A Minibinder for a DUF3558 Domain-Containing Protein

A methionine in a loop marked one end of the binding site on the target, a DUF3558 domain-containing protein from Phytohabitans. Beside it ran a strand with three consecutive alanines. All structures and effects on binding described here came from computer prediction, not from laboratory tests.

Target sequence: MCQLLDYVLIERIVGVKFDVAAAQKVDKTYTCAVQSMGAPRPDILLSVTVTTADAEVFQEELIPEGGAAVKGLGKAAYRQIRGAGGSAGPGVEVGWLTADARLIVLRYTFAAGQPRSAADALAPKLVELAKEINQTSV

Starting binder sequence: NNYRMSEKQREIAKLAARKMLEFLANTPSDQEVELEIRLTKDGREYVGEFERYPDGSFEGTFPADSKEEADAVVAAIKKALKALQ

Here is the predicted structure of the unmutated complex.
């Protein structure tokens, strides 16, 4: 499950060292999260859901508000800057539809108190990470 | 079970329980949840596998050098889960 979230790959692309991973399966969705031993944030969450959605359904129904299209990632993709909320800072989400009928969502959440500009700066790096993940998942 | 856990093992059990609660908090209580908890501490990797069934029952394994050690770690994780709720 968490093989797609390689700690070395993440550190290389995103510049953050993680050393704790947890994974779960609920229904058709597999989720993996990584973080550092001493802190709940920042974290990365990756979910993979088997889906019958095609690119049209994805574009019309699965892109969240404020999502911007991403080229060169699966059959269709978006990125979204997420606002801070609760005990979490801002975040970046990248979601895409793979060639083999999977919906993948990758989310990085900053610690509370981090500015939105940190998420803006991270967005292209998270898109790069998503593309690397997509290459291994087909 | 006469196995005496080290401080490191107790710490790992508490971290595993905390991570499980983070995942379970966002999961409907009536669904079966399969959990793999992979922790890295001091260059060593600890991998536990757990399942929460729809009826609320909970089972788990945690790889260890002996059955006694594994059972003690799983029991510590279950105890930490109750304490954190």
């Amino acid at each position: 499950m968490c093989q797609l979230l390689d700690y070395v790959l993440i550190e290389r692309i995103v510049g953050v060292k993680f050393d704790v991973a947890a994974a779960q399966k609920v229904d058709k969705t597999y989720t993996c999260a990584v973080q550092s031993m001493g802190a709940p944030r920042p974290d990365i969450l990756l979910s993979v859901t088997v889906t019958t959605a095609d690119a049209e359904v994805f574009q019309e129904e699965l892109i969240p508000e404020g999502g911007a299209a991403v080229k060169g990632l699966g059959k269709a993709a978006y990125r979204q800057i997420r606002g801070a909320g609760g005990s979490a800072g801002p975040g970046v989400e990248v979601g895409w539809l793979t060639a083999d009928a999977r919906l993948i969502v990758l989310r990085y959440t900053f610690a509370a108190g981090q500015p939105r500009s940190a998420a803006d700066a991270l967005a292209p790096k998270l898109v790069e990470l998503a593309k690397e993940i997509n290459q291994t998942s087909v | 079970n006469n196995y005496r856990m080290s401080e490191k093992q107790r710490e790992i059990a508490k971290l595993a329980a905390r991570k499980m609660l983070e995942f379970l908090a966002n999961t409907p209580s009536d669904q079966e949840v399969e959990l793999e908890i992979r922790l890295t501490k001091d260059g060593r990797e600890y991998v536990g596998e757990f399942e929460r069934y729809p009826d609320g029952s909970f089972e788990g394994t945690f790889p260890a050098d002996s059955k006694e050690e594994a059972d003690a770690v799983v029991a510590a994780i279950k105890k930490a889960l109750k304490a954190l709720q």

In the starting model, the binder's first strand paired with the target's strand through backbone hydrogen bonds to D19, A21, A23 and K25. The binder's first helix lay alongside, reaching from the target's M37 to its Q24. Each trial mutated the best design so far, called the incumbent, and was compared with it.

Trial 1 combined L to K at position 24, in the helix, with I to F at position 37, in the strand. The leucine had grazed the target's Q24, and the isoleucine had rested on its A22. The variant was inferior by the score and was dropped. It had no reliable predicted pose. A charge or a bulky ring may have disturbed the packing between helix and strand, but their effects could not be separated.

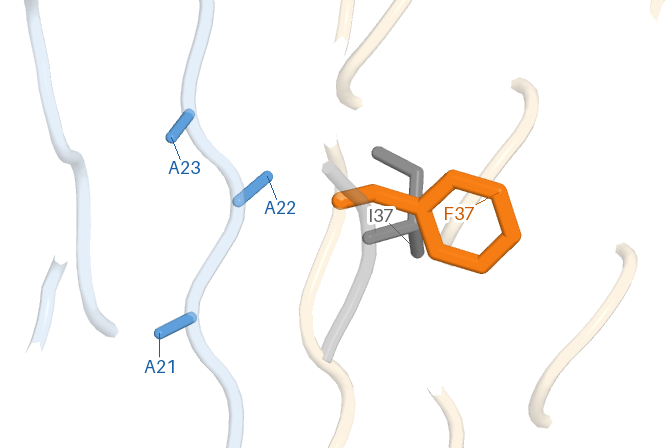
I to F at position 37 near the target's A21, A22 and A23, with the old side chain gray, the new one orange and target residues blue. Throughout, dashed lines are the polar contacts of just the one model drawn; some don't hold up in repeat predictions, and the text doesn't count them.

Trial 2 paired F to L at position 23 with E to I at position 34. The helix phenylalanine had covered the target's A22, A23, Q24 and A33, while the strand glutamate had touched its K25 and shared a backbone hydrogen bond with it. This pair also proved inferior. The model could not place the binder with confidence, leaving no contacts to implicate either mutation.

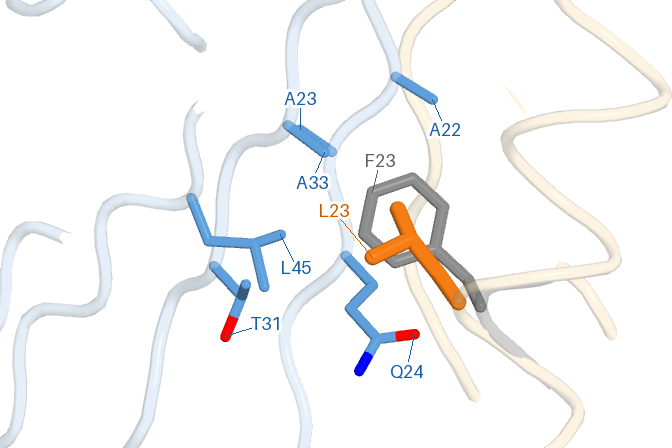
F to L at position 23, with the target's A22, A23, Q24 and A33.

Trial 3 made E to W at position 34 and I to V at position 37, where the strand had met the target's K25 and A22, respectively. By the score it was inferior, and the starting design stayed. Again no dependable pose emerged. Both replacements of the glutamate had removed a negative charge beside a target lysine, a possible cost, though neither was tested alone.

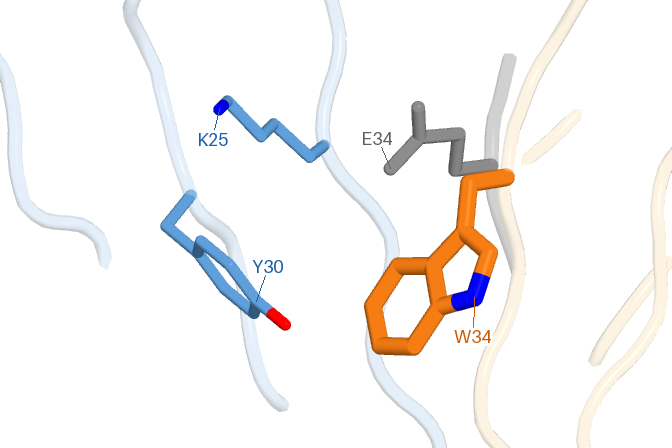
E to W at position 34, with the target's K25 and Y30.

Trial 4 changed K to R at position 19, in the helix. The lysine had lain against the target's V20 and Q35, hydrogen bonding to the latter. Arginine was superior and became the incumbent. It kept that bond, touched the target's A22 and A33, and formed a salt bridge with its D43, despite the positive R41 nearby. The binder's E22 also paired with the target's R41, though close to the negative D43. Arginine's broad guanidinium group, able to serve several partners at once, probably suited this polar cluster.

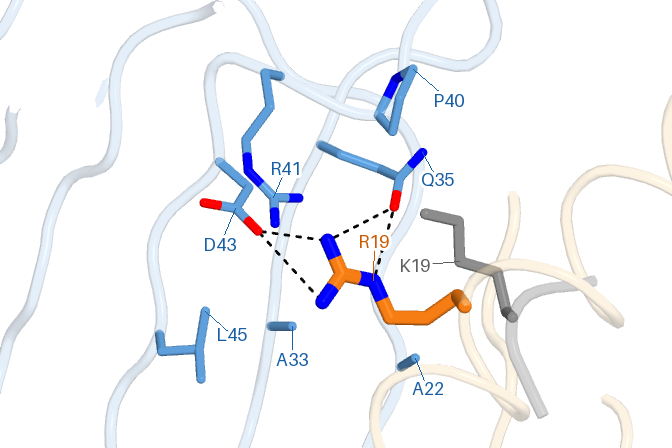
K to R at position 19, with the target's Q35, R41 and D43.

Trial 5 brought L to V at position 15, E to M at position 22 and Q to K at position 31. In the helix, the leucine had touched the target's V20 and M37, and the glutamate had sat by its R41 and D43. The loop glutamine had only brushed the target's V26. The result was far superior by the score, and all three mutations were carried forward.

The valine still met M37, the methionine settled on the target's P40, and the lysine lay against V26 and D27, forming a salt bridge with D27. The binder's R18 and R19 also reached P40, and its E11 reached M37, while its R38 lost side-chain contact with A21. Covering the proline and pairing the aspartate were plausible gains, but no single mutation could be credited.

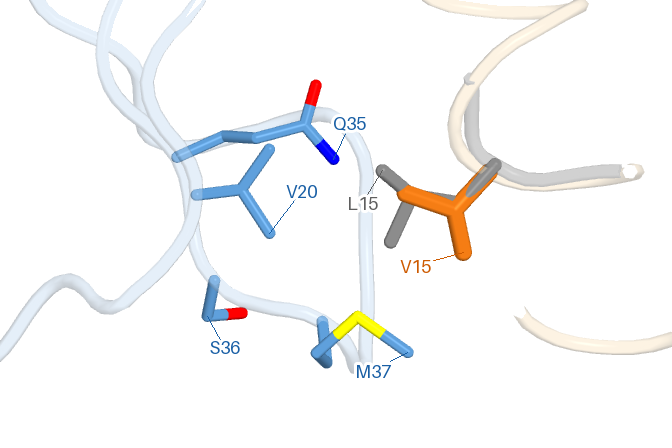
L to V at position 15, with the target's V20 and M37.

Trial 6 tried E to K at position 32 and R to Q at position 38. The loop glutamate had skimmed the target's K25 and V26, and the strand arginine had bonded through its backbone to A21. The score was essentially level, so the incumbent stayed. Both contacts persisted, as might be expected when one side chain is peripheral and the other residue binds through its backbone.

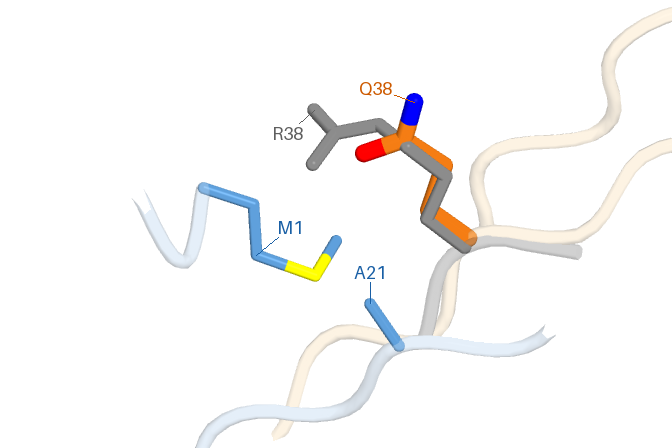
R to Q at position 38, with the target's M1 and A21.

Trial 7 returned to F to L at position 23, this time alone. The ring had spanned the target's A22, A23, Q24, T31 and A33. Leucine was superior by the score and was adopted. It kept those side-chain contacts except Q24, with which its backbone now formed a hydrogen bond, while the binder's I37 lost touch with V20. The smaller side chain may have seated the helix better. This cast suspicion on position 34 in trial 2, although the surrounding sequence had since changed.

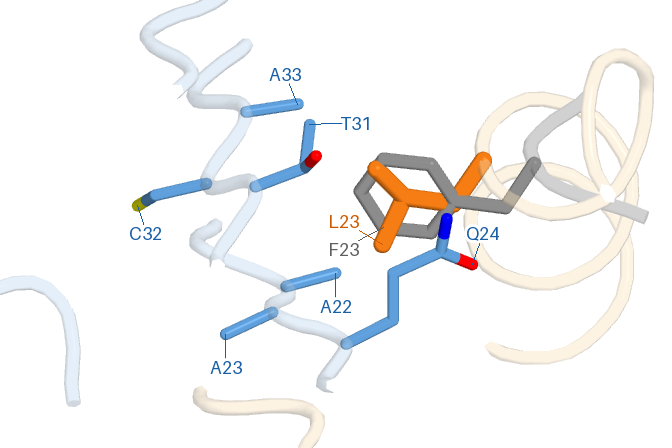
F to L at position 23, with the target's A22, A23, Q24, T31 and A33.

Trial 8 combined R to Y at position 19, L to M at position 23 and L to A at position 39. The arginine had bonded to the target's Q35, D43 and P40 backbone, the helix leucine had covered the alanine patch, and the strand leucine had touched V20 and M37. The combination was far inferior and was discarded. Its pose was uncertain, perhaps because a polar anchor and hydrophobic bulk were lost together.

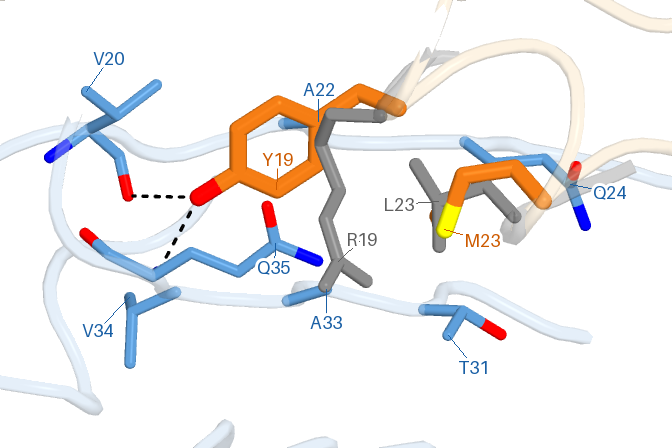
R to Y at position 19 and L to M at position 23, with the target's A22, Q24, A33 and Q35.

Trial 9 made only L to A at position 24, where the leucine had scarcely reached the target's Q24. The score rated alanine far inferior, and the leucine stayed. No credible pose remained. So slight a contact did not explain this; more likely the leucine supported the binder's own fold, which would also fit trial 1.

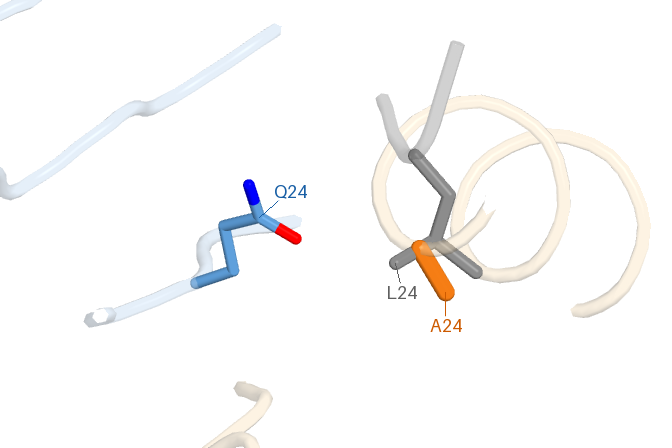
L to A at position 24, with the target's Q24.

Trial 10 joined K to N at position 31 with R to F at position 38. The lysine had touched the target's V26 and paired with its D27, and the arginine had made the backbone bond to A21. This variant was far inferior too. The model found no convincing placement. Asparagine could not form the salt bridge, and phenylalanine might have fitted poorly where glutamine had been tolerated; either could have contributed.

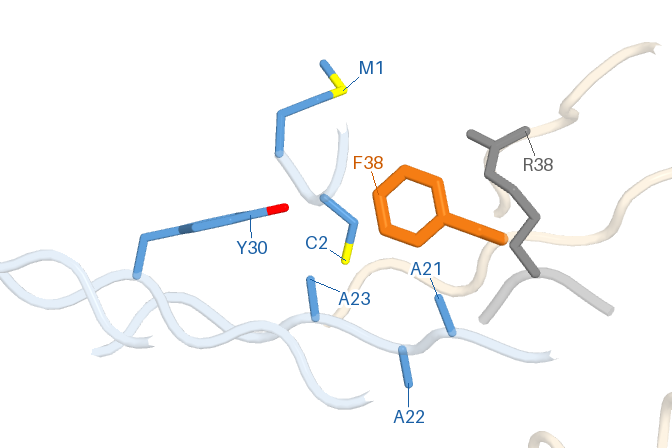
R to F at position 38, with the target's M1, A21 and A23.

Trial 11 changed L to A at position 35, a strand residue that had leaned on the target's Q24. Alanine came out far inferior and was not kept. It made only glancing contact with the target's A23 and Q24. Removing so much side chain probably left a gap in the packing that supported the strand.

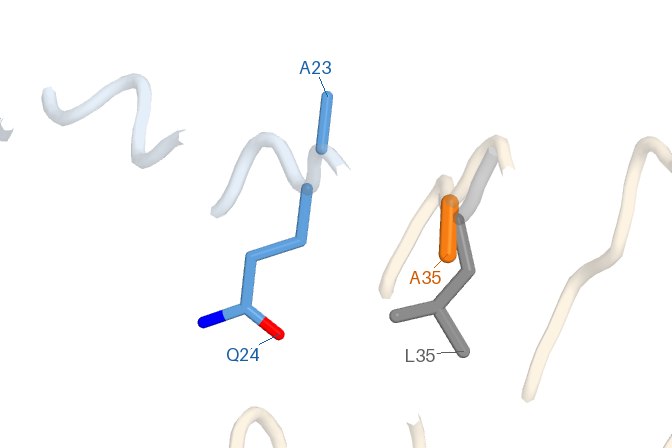
L to A at position 35, with the target's A23 and Q24.

Trial 12 tested M to R at position 22, where the methionine had covered the target's P40. The incumbent held, as arginine was far inferior by the score. The new side chain left P40 and sat near the target's R41, suggesting charge repulsion. The binder's R18, K31 and L39 also lost contact with P40, V26 and M37, respectively, and a new hydrogen bond from its R38 to the target's Y7 evidently did not compensate.

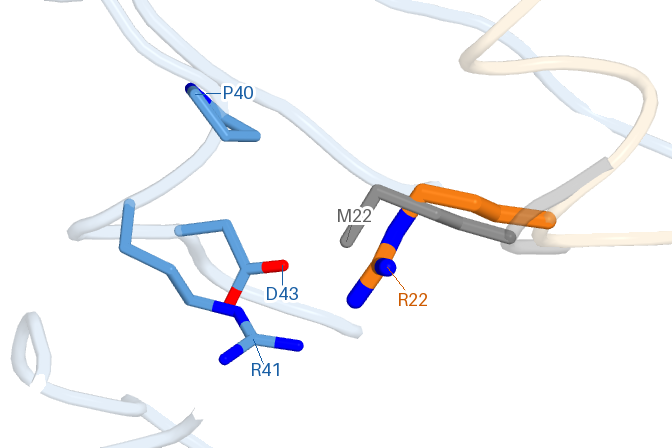
M to R at position 22, with the target's P40, R41 and D43.

Trial 13 made T to V at position 27, in the loop. The threonine had hydrogen bonded to the target's Q24 and touched its V26. The two designs scored about alike, and threonine was retained. Valine, similar in shape, kept the V26 contact but lost the bond, and the binder's K31 slipped off V26. Those interactions apparently mattered little.

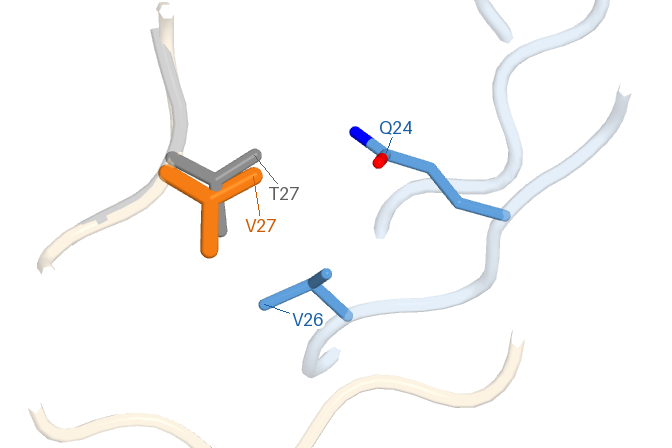
T to V at position 27, with the target's Q24 and V26.

Trial 14 combined M to E at position 22, L to F at position 23 and K to E at position 31. The old residues had engaged the target's P40, alanine patch and D27, respectively. Together the mutations were inferior, and none was kept. The binder's E22 regained its salt bridge with R41, but left P40 and sat near D43. Its F23 covered the patch without the backbone bond to Q24, and its E31 touched V26 but could not pair with D27. One restored salt bridge seemingly did not offset these losses.

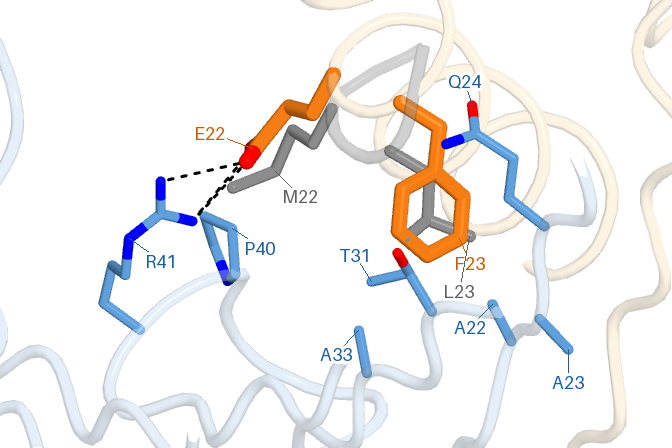
L to F at position 23 and M to E at position 22, with the target's A22, Q24, P40 and R41.

Trial 15 paired L to I at position 35 with K to V at position 41, both in the strand. The leucine had met the target's Q24, and the lysine had just reached its M37. The pair was superior by the score and took over as incumbent. Both new residues made only marginal target contact, while the binder's L23 lost its backbone bond to Q24 and its T27 and K31 left V26. The contacts did not explain the gain. Isoleucine and valine are beta-branched and favor strands, so they may have steadied the binder, with isoleucine keeping the bulk that alanine had lacked.

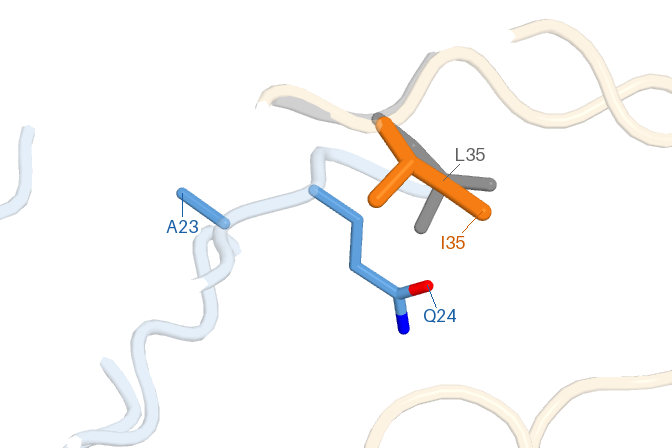
L to I at position 35, with the target's A23 and Q24.

Trial 16 made T to N at position 40 and P to S at position 63. The strand threonine had shared a backbone bond with the target's D19, and the loop proline had no lasting target contact. The score judged the variant superior, and both mutations were kept. Asparagine preserved the bond, serine stayed off the interface, and the binder's E11 regained contact with the target's M37. So small a difference left the cause unclear.

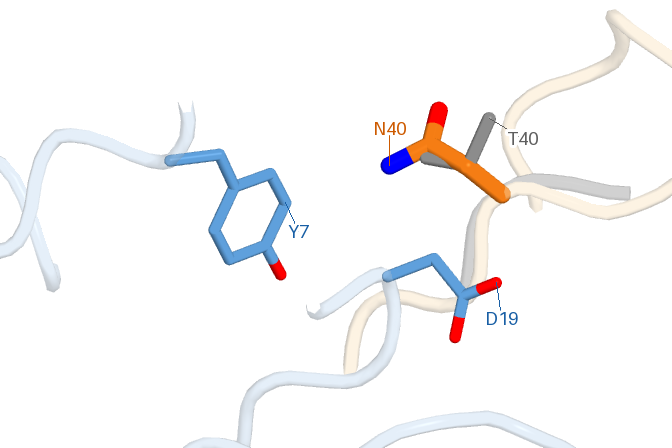
T to N at position 40, with the target's Y7 and D19.

Trial 17 changed L to M at position 39, where the leucine had nestled against the target's V20 and M37. It was neither superior nor inferior, so the incumbent remained. Methionine touched the same residues, suggesting that either sizeable hydrophobic side chain could serve.

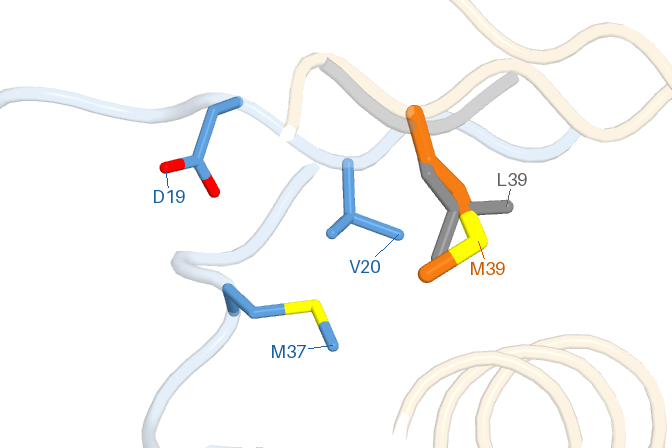
L to M at position 39, with the target's V20 and M37.

Trial 18 made R to K at position 19. The arginine had touched the target's V20, hydrogen bonded to Q35 and paired with D43. Lysine was far inferior by the score and was rejected. It kept both polar interactions but shifted from V20 toward the target's A33 and V34, and the binder's R18 and M22 both lost P40. Charge alone therefore seemed insufficient; arginine's shape may have held the helix against that loop.

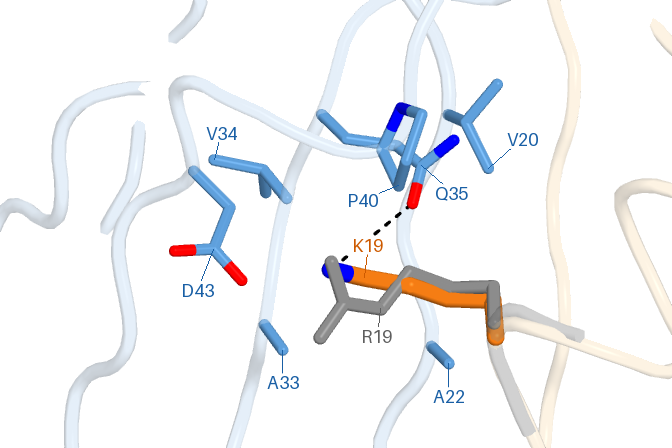
R to K at position 19, with the target's V20, Q35, P40 and D43.

The best design overall came from trial 16. It was far superior to the start by the score, and its predicted interface was confident.

Final binder sequence: NNYRMSEKQREIAKVAARRMLMLLANTPSDKEVEIEIRLNVDGREYVGEFERYPDGSFEGTFSADSKEEADAVVAAIKKALKALQ

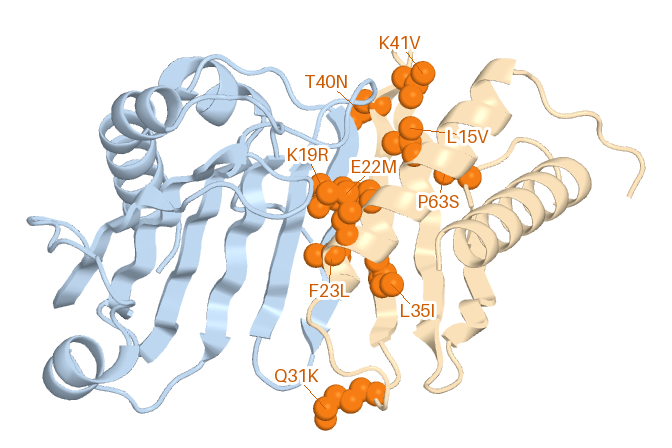
The whole final complex, with the target pale blue, the binder pale orange and side chains that differ from the start as orange spheres.

The predictions favored a binder strand paired by its backbone to the target's D19, A21 and A23, with a helix packed alongside. In that helix they favored arginine over lysine at position 19, facing the target's Q35 and D43, and leucine over phenylalanine at position 23, on the alanine patch. Methionine at position 22 against the target's P40 and lysine at position 31 beside its D27 belonged to the best designs, though they arrived together. Hydrophobic residues at binder positions 15 and 39 covered the target's V20 and M37, with leucine or methionine serving at 39.

The predictions disfavored arginine at binder position 22, near the target's R41, and alanine at positions 24 and 35, where bulk seemed necessary despite little target contact. Hydrophobic replacements at 34, changes at 37 and phenylalanine at 38 also called for caution, although each was tested only alongside another mutation.